Scientist: The target is the J domain of diphthamide biosynthesis protein 4 from Yarrowia lipolytica, and the site is a helical surface with an adjoining loop. The binder is an antibody Fv, numbered sequentially along each chain.

Target: NHYTILGLSEPPHVPELTSADLKTAYKQALLKNHPDKLQEREAYTGSVQITAITTAYACLSNSKLKKEYDLSL

Starting antibody: VH: QVQLVQSGAEVKKPGASVKVSCKASGYTFTDYYMHWVRQAPGQGLEWMGYISPNSGRTSYHQNFKDRVTMTRDTSISTAYMELSRLRSDDTAVYYCARDKLPYSESGFMDIWGQGTTVTVSS VL: DIVMSQSPSSLSASVGDRVTITCKSSQSGPDSSALAVLIAWYQQKPGKSPKLLIYWGDERESGVPDRFSGSGSGTDFTLTISSLQPEDFATYYCQQTLTGITFGQGTKLEIK

The predicted pose of the binder on its target:
């Protein structure tokens, strides 16, 4: 799901997820998984599709979309 | 003190090759990707490619892929860019620039060499 | 390649002015969110190497004064200088690093 794609704990175990925390997780996910950013990193880190990462961030960074998404969990 | 020092200016004829060196100091050379960027007189910045000093792996922009070779010598902390089959429109200042983030080709370039002017004239 | 279009190509301004330089990306669609954090801004003075000002879209490089700020979303990104100083007259370039690396054409900021 979107939380695990960004390396975040799922609700309710993350009682407050700040905009800054989300942006940090997003940057780290992009570095680990972007095809143009992968190089000598460990083999186990490069399996998540970039589109999944950008979709997760677009959802979780929008308060309305995040609220709807969290209700579906 | 982190710095990149490049080789001196070059004057070349069309058809020749040029090899520019970039010596790193003040940081662990093999931890950071090295980019090469050029700037024609009065023009903007054009990215040419990068090299991982650790592995020697490279990625080149399509415009240079057939003519550019990037190498490095880790024993002297030096990166090289060689451009072959030079044309007059290759006249530019050539920069090496360190990727800001270790072990990553992030593209953010925090330390730049002083530039090497290459003039290609008949 | 993703094309980065800067505007204006040049401008004249006075010390103390607020200046905004805009960079627009040819990339659209879902990847626009990724692009916003993969933007950098550079300053270049004549005869000198470029200097990194802003990376990750809005983070200032060490030693860069807080009058410089970066922002943007979607395909539109801005560099703002809140109160222009004499040393800020230079050419400014945006950069994307989502797919390969491309720079904007530059914006020359001149003293008036």
């Amino acid at each position: 799901n979107h939380y695990t794609i960004l390396g975040l704990s799922e609700p309710p175990h993350v009682p407050e997820l700040t905009s800054a925390d989300l942006k940090t997780a997003y940057k780290q996910a992009l570095l680990k998984n972007h095809p143009d950013k992968l190089q000598e990193r460990e083999a186990y880190t490069g399996s998540v599709q970039i589109t999944a990462i950008t979709t997760a961030y677009a959802c979780l960074s929008n308060s309305k979309l995040k609220k709807e998404y969290d209700l579906s969990l | 003190q982190v710095q990149l020092v490049q080789s001196g200016a070059e004057v070349k004829k069309p058809g020749a090759s040029v090899k520019v060196s970039c010596k790193a100091s003040g940081y662990t050379f093999t931890d950071y990707y090295m980019h090469w960027v050029r700037q024609a007189p009065g023009q903007g910045l054009e990215w040419m490619g990068y090299i991982s000093p650790n592995s020697g792996r490279t990625s080149y922009h399509q415009n240079f892929k057939d003519r550019v070779t990037m190498t490095r010598d880790t024993s002297i902390s030096t990166a090289y860019m060689e451009l072959s089959r030079l044309r007059s429109d290759d006249t530019a200042v050539y920069y090496c620039a360190r990727d800001k983030l270790p072990y990553s080709e992030s593209g953010f370039m925090d330390i730049w060499g002083q530039g090497t002017t290459v003039t290609v004239s008949s | 390649d993703i094309v980065m279009s800067q505007s204006p190509s040049s401008l004249s301004a006075s010390v103390g002015d607020r200046v905004t330089i805009t960079c627009k990306s040819s990339q659209s669609g879902p990847d626009s969110s990724a692009l916003a954090v993969l933007i950098a801004w550079y300053q270049q003075k004549p005869g000198k190497s470029p200097k990194l000002l802003i990376y990750w879209g809005d983070e200032r490089e060490s030693g860069v004064p807080d009058r410089f700020s970066g922002s943007g979303s979607g395909t539109d990104f801005t560099l703002t200088i809140s109160s222009l100083q004499p040393e800020d007259f230079a050419t400014y370039y945006c950069q994307q690093t989502l797919t390969g690396i491309t720079f904007g054409q530059g914006t020359k900021l001149e003293i008036k």

Colleague: Every structure here, and every gain, loss or lack of change, is a computed estimate rather than a measurement. Each mutant is compared with the reference, the best design so far.

Scientist: What does heavy-chain E105P do?

Colleague: The starting antibody has no reliable pose, so the glutamate's contacts are unknown. The mutation is computed to be favorable and enters the reference. Proline rests against target K37, and may help by stiffening the CDR-H3 loop or removing a charge.

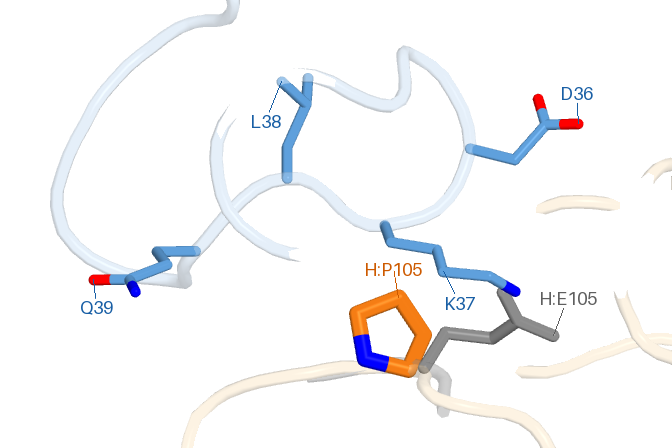
Heavy-chain E105P near target D36 and K37, with the old side chain gray, the new one orange and target residues blue. These views use one predicted model apiece and draw its polar contacts as dashes; the text follows the consensus of the predictions, so the two can differ.

Scientist: And heavy-chain Y33S+S55E with light-chain D58R?

Colleague: Y33 and S55 hydrogen-bond to target E40, while D58 forms a salt bridge with target K23. The combination is computed to be strongly unfavorable, leaving no dependable pose. Placing like charges beside E40 and K23 could explain that.

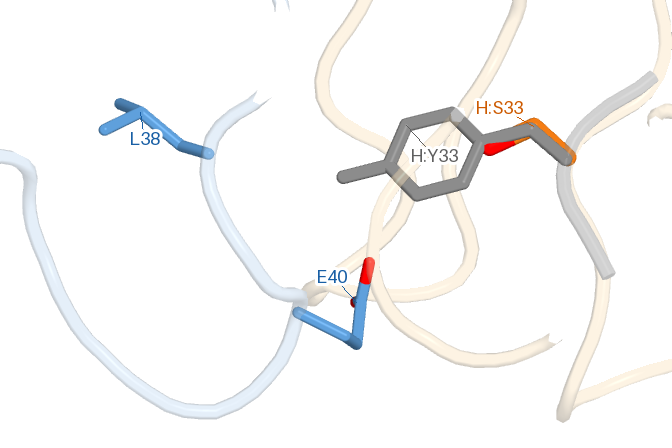
Heavy-chain Y33S, overlaid near target L38 and E40.

Scientist: What about light-chain A34Q+D58W?

Colleague: A34 sits against target L30, and D58 pairs with target K23. This mutant is computed to be strongly unfavorable. It cannot be placed reliably, perhaps because both side chains grow and the acidic partner for K23 disappears.

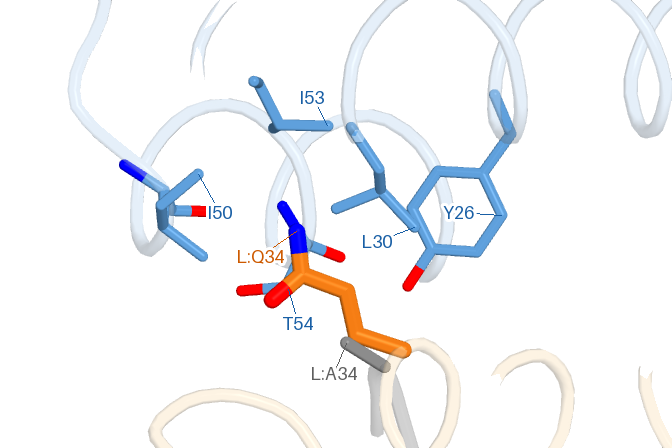
Light-chain A34Q, overlaid near target Y26, L30 and T54.

Scientist: How does heavy-chain S106D with light-chain W56M fare?

Colleague: S106 has a backbone hydrogen bond to target K37, and W56 covers target K27 and L31. The computed effect is unfavorable, with no clear pose. Flexible methionine may be a poor substitute for tryptophan's broad ring.

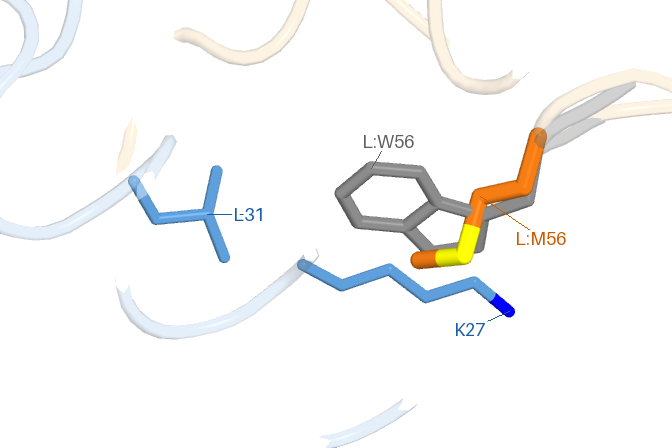
Light-chain W56M, overlaid near target K27 and L31.

Scientist: And heavy-chain L101Y with light-chain D31L?

Colleague: L101 contacts target L31, while D31 only grazes target I50, T51 and T54. The pair is computed to be favorable and is carried forward. Tyrosine stays on target L31, and the new leucine meets T54, plausibly suiting its methyl group better than aspartate does. The antibody shifts, losing its hydrogen bonds to target E40. In exchange, heavy-chain R57 forms a salt bridge with target D36, and heavy-chain S104 and P105 reach target L31 and H34, respectively.

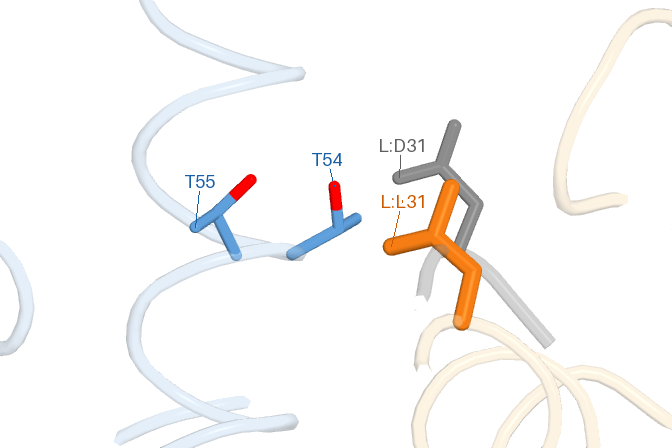
Light-chain D31L, overlaid near target T54 and T55.

Scientist: What happens with heavy-chain Y101E alone?

Colleague: Y101 lies against target L31. Glutamate there is computed to be unfavorable. It still reaches that leucine in a shifted pose, but a carboxylate probably makes a poor neighbor for a hydrocarbon side chain.

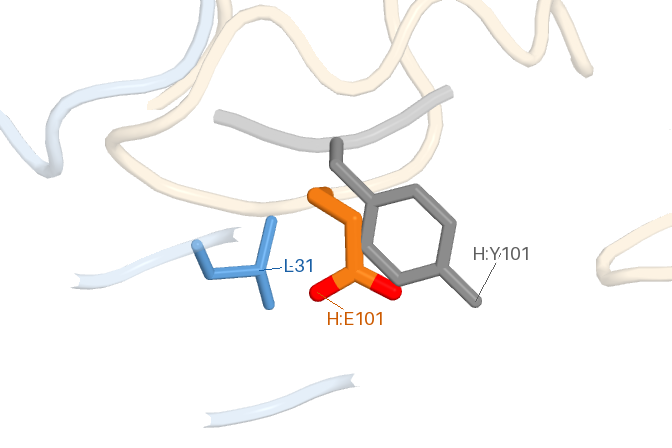
Heavy-chain Y101E beside target L31.

Scientist: And heavy-chain S55H+P105H with light-chain V37Y?

Colleague: S55 has no consistent partner, P105 touches target H34, and V37 nestles among target K23, Y26, K27 and Y57. Together the mutations are computed to be strongly unfavorable. Neither histidine engages much, and tyrosine keeps only K23 and Y26. The pose moves, breaking the salt bridge to target D36 and light-chain A34's backbone bond to target Y26. Tyrosine may be too large for valine's niche.

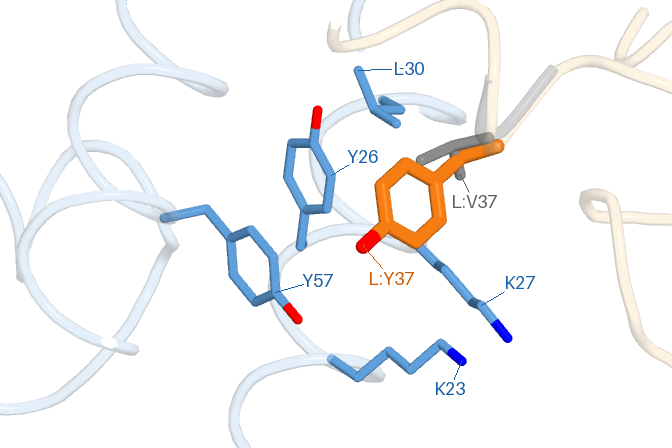
Light-chain V37Y, overlaid among target K23, Y26, K27 and Y57.

Scientist: What about heavy-chain S52N+P105F+S106I?

Colleague: S52 lacks a steady contact, P105 meets target H34, and S106 brushes target L31. This set is computed to be favorable and becomes the reference. Asparagine reaches target D36, phenylalanine lies on H34, and isoleucine covers L30 and L31. Burying those leucines is a plausible gain, though the mutations' contributions cannot be separated here.

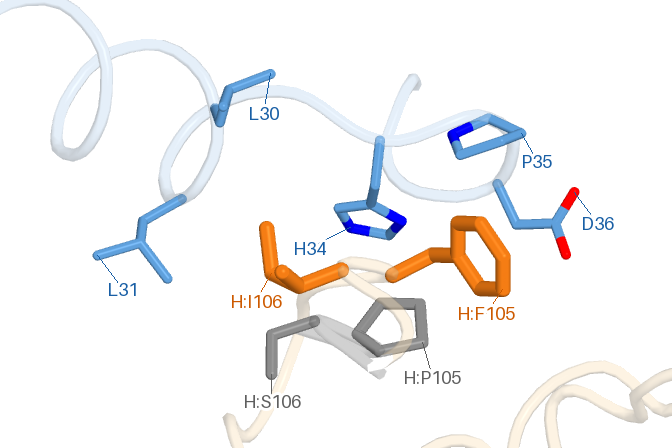
Heavy-chain P105F+S106I near target L30, L31 and H34.

Scientist: Next, heavy-chain Y33W+Y101V with light-chain E59D?

Colleague: Y33 hydrogen-bonds to target H34 and leans on H34 and D36. Y101 touches target L31, and E59 pairs with target K27. The result is computed to be unfavorable. Valine and aspartate keep their partners, but tryptophan merely skims target K37. Heavy-chain I106 also leaves the target leucines, suggesting that the altered sizes disturb the surrounding fit.

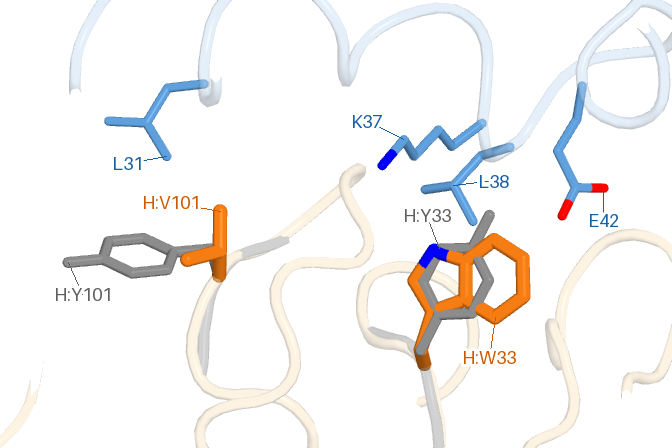
Heavy-chain Y33W+Y101V, overlaid near target L31 and K37.

Scientist: And heavy-chain Y33S with light-chain A34Q+W56Y?

Colleague: Y33 engages target H34 and D36, A34 fits against target Y26 and T54, and W56 spans target K27, L30 and L31. The computed outcome is strongly unfavorable, without a trustworthy pose. Lost aromatic surface and crowding by glutamine are both possible causes.

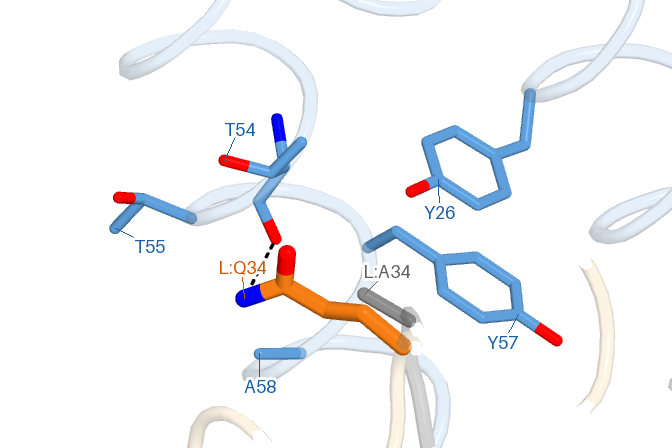
Light-chain A34Q near target Y26, T54 and Y57.

Scientist: What does light-chain D58P+L98D do?

Colleague: D58 supplies the salt bridge to target K23, and L98 rests on target T54. Replacing both is computed to be strongly unfavorable. No reliable pose emerges, possibly because a paired charge disappears while a new one intrudes on a nonpolar contact.

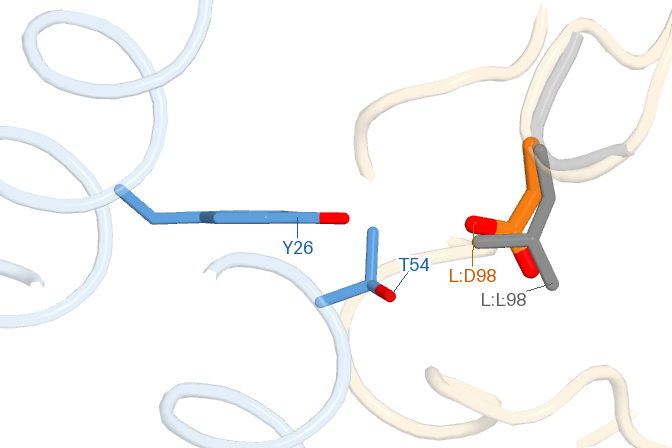
Light-chain L98D, overlaid near target Y26 and T54.

Scientist: And heavy-chain N52S by itself?

Colleague: N52 sits against target D36. The reversal is computed to be roughly neutral, so the reference keeps asparagine. Heavy-chain S52 and S55 now hydrogen-bond to D36. Heavy-chain R57 gains a bond to the target P35 backbone, while heavy-chain S104 loses its bond to the target L31 backbone. This suggests the earlier gain comes mainly from P105F+S106I.

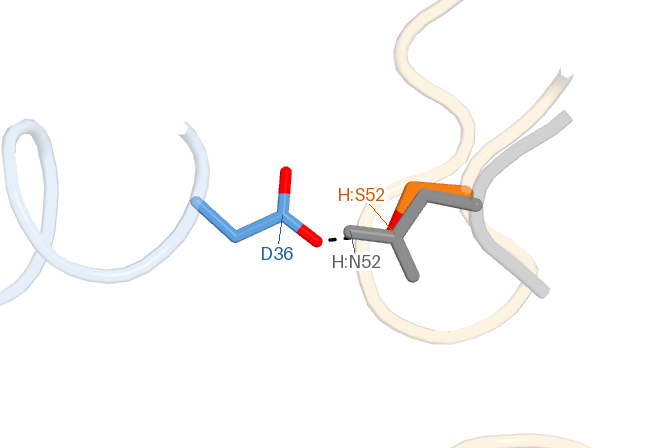
Heavy-chain N52S beside target D36.

Scientist: How about heavy-chain Y33H+S104L with light-chain E59W?

Colleague: Y33 bonds to target H34, S104 to the target L31 backbone, and E59 pairs with target K27. This mutant is computed to be strongly unfavorable. In its shifted pose, histidine has no steady partner, leucine touches L31 without the hydrogen bond, and tryptophan hardly reaches K27. The lost polar interactions and reduced cover over the target leucines probably add up.

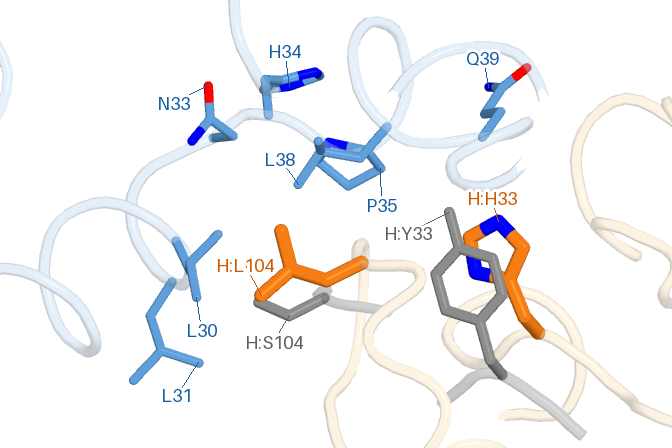
Heavy-chain Y33H+S104L near target L30, L31 and H34.

Scientist: And heavy-chain Y101L with light-chain L31I+W56Y?

Colleague: Y101 meets target L31, light-chain L31 meets target T54, and W56 spans target K27, L30 and L31. The change is computed to be strongly unfavorable. The pose shifts: the new leucine keeps target L31, isoleucine moves to target I50, and tyrosine retains only K27. Its smaller ring may leave the hydrophobic patch underfilled.

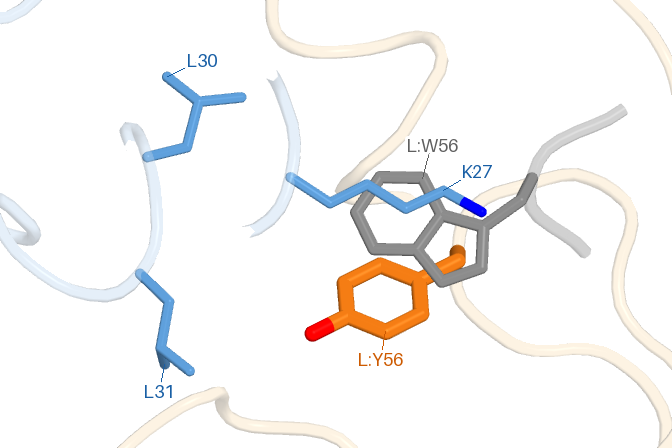
Light-chain W56Y near target K27, L30 and L31.

Scientist: What about heavy-chain S104D alone?

Colleague: S104 tucks against target L31 and hydrogen-bonds to its backbone. Aspartate is computed to be strongly unfavorable, and only grazes target K32. Since heavy-chain N52S loses the same bond at little cost, the added charge or bulk is the likelier problem.

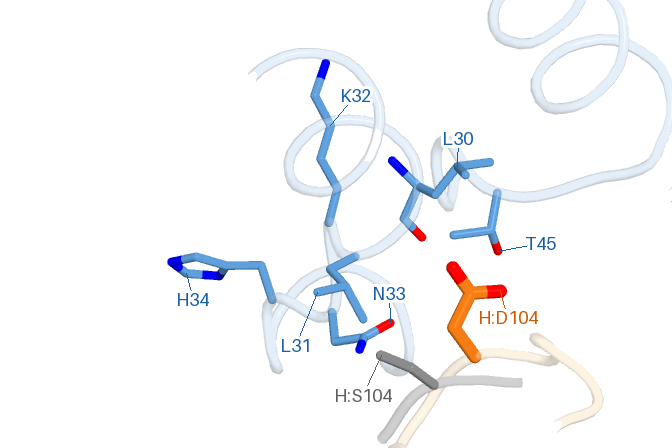
Heavy-chain S104D near target L31 and K32.

Scientist: And heavy-chain Y33F+R57E+Y103T?

Colleague: Y33 bonds to target H34, R57 lies against target D36, and Y103 brushes target H34 and K37. The computed effect is about neutral, and the reference stands. Phenylalanine stays on H34, threonine gains a backbone hydrogen bond to it, and glutamate brings a like charge near D36. Gains and losses may cancel.

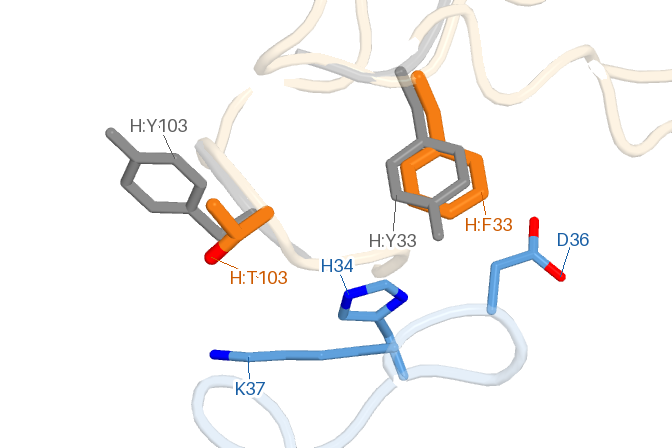
Heavy-chain Y33F+Y103T near target H34, D36 and K37.

Scientist: How does heavy-chain I106V with light-chain E59Y fare?

Colleague: I106 covers target L30 and L31, and E59 forms the salt bridge with target K27. The pair is computed to be unfavorable. Valine scarcely reaches L31 and tyrosine scarcely reaches K27, so lost burial and lost charge pairing could both contribute.

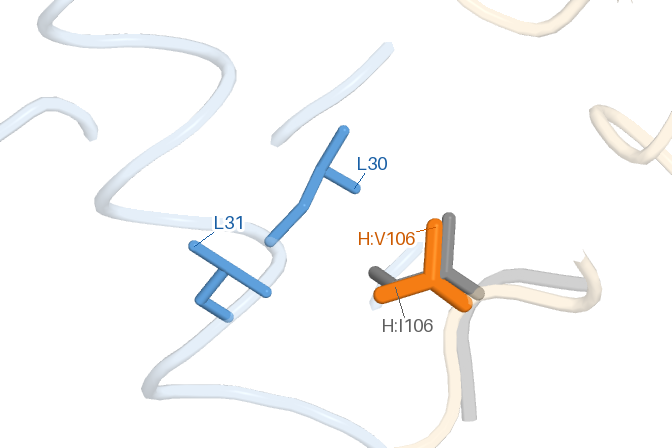
Heavy-chain I106V beside target L30 and L31.

Scientist: And heavy-chain Y103L+F105T?

Colleague: Y103 lightly touches target H34 and K37, and F105 rests on H34. Little change is computed, and neither mutation is kept. Leucine skims target L31 and H34, threonine skims P35, and heavy-chain S104 loses its hold on target L31. The contacts do not explain why this costs so little.

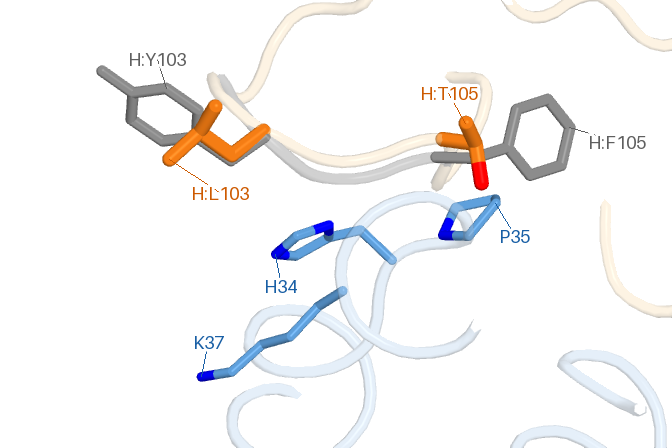
Heavy-chain Y103L+F105T near target H34, P35 and K37.

Scientist: Which design comes out best overall?

Colleague: The one carrying heavy-chain S52N+L101Y+E105F+S106I and light-chain D31L. It is computed to be far more favorable than the start, with moderate confidence in its predicted interface.

Its sequence is: VH: QVQLVQSGAEVKKPGASVKVSCKASGYTFTDYYMHWVRQAPGQGLEWMGYINPNSGRTSYHQNFKDRVTMTRDTSISTAYMELSRLRSDDTAVYYCARDKYPYSFIGFMDIWGQGTTVTVSS VL: DIVMSQSPSSLSASVGDRVTITCKSSQSGPLSSALAVLIAWYQQKPGKSPKLLIYWGDERESGVPDRFSGSGSGTDFTLTISSLQPEDFATYYCQQTLTGITFGQGTKLEIK

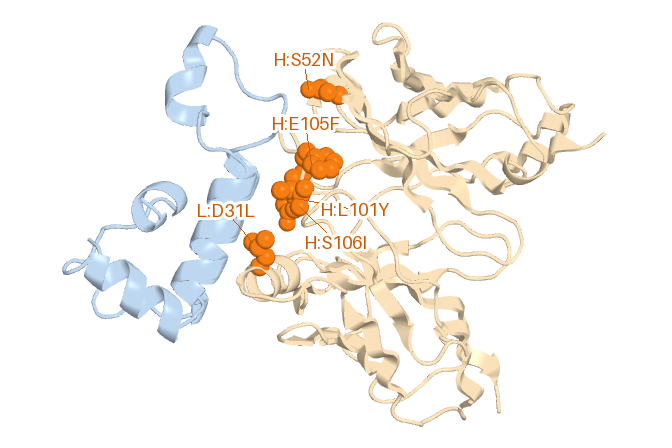
The whole complex, with the target pale blue, the antibody pale orange and side chains that differ from the start as orange spheres.

Scientist: So what does this target want from a binder?

Colleague: The predictions favor hydrophobic cover over target L30 and L31, from heavy-chain Y101 and I106 and light-chain L38 and W56. They favor leucines at light-chain 31 and 98 against target T54, compact light-chain A34 and V37 beside target Y26, and acidic light-chain D58 and E59 facing target K23 and K27. Near target H34, tyrosine or phenylalanine appears to suit heavy-chain 33, while heavy-chain 52, 57, 103 and 105 tolerate some variety.

The clearest thing to avoid is an acidic side chain at heavy-chain 101 or 104, where tyrosine and serine are preferred. With less certainty, because those mutations come in groups, the predictions also disfavor enlarging the compact residues, shrinking light-chain W56 or heavy-chain I106, and removing the salt bridges to the target's lysines.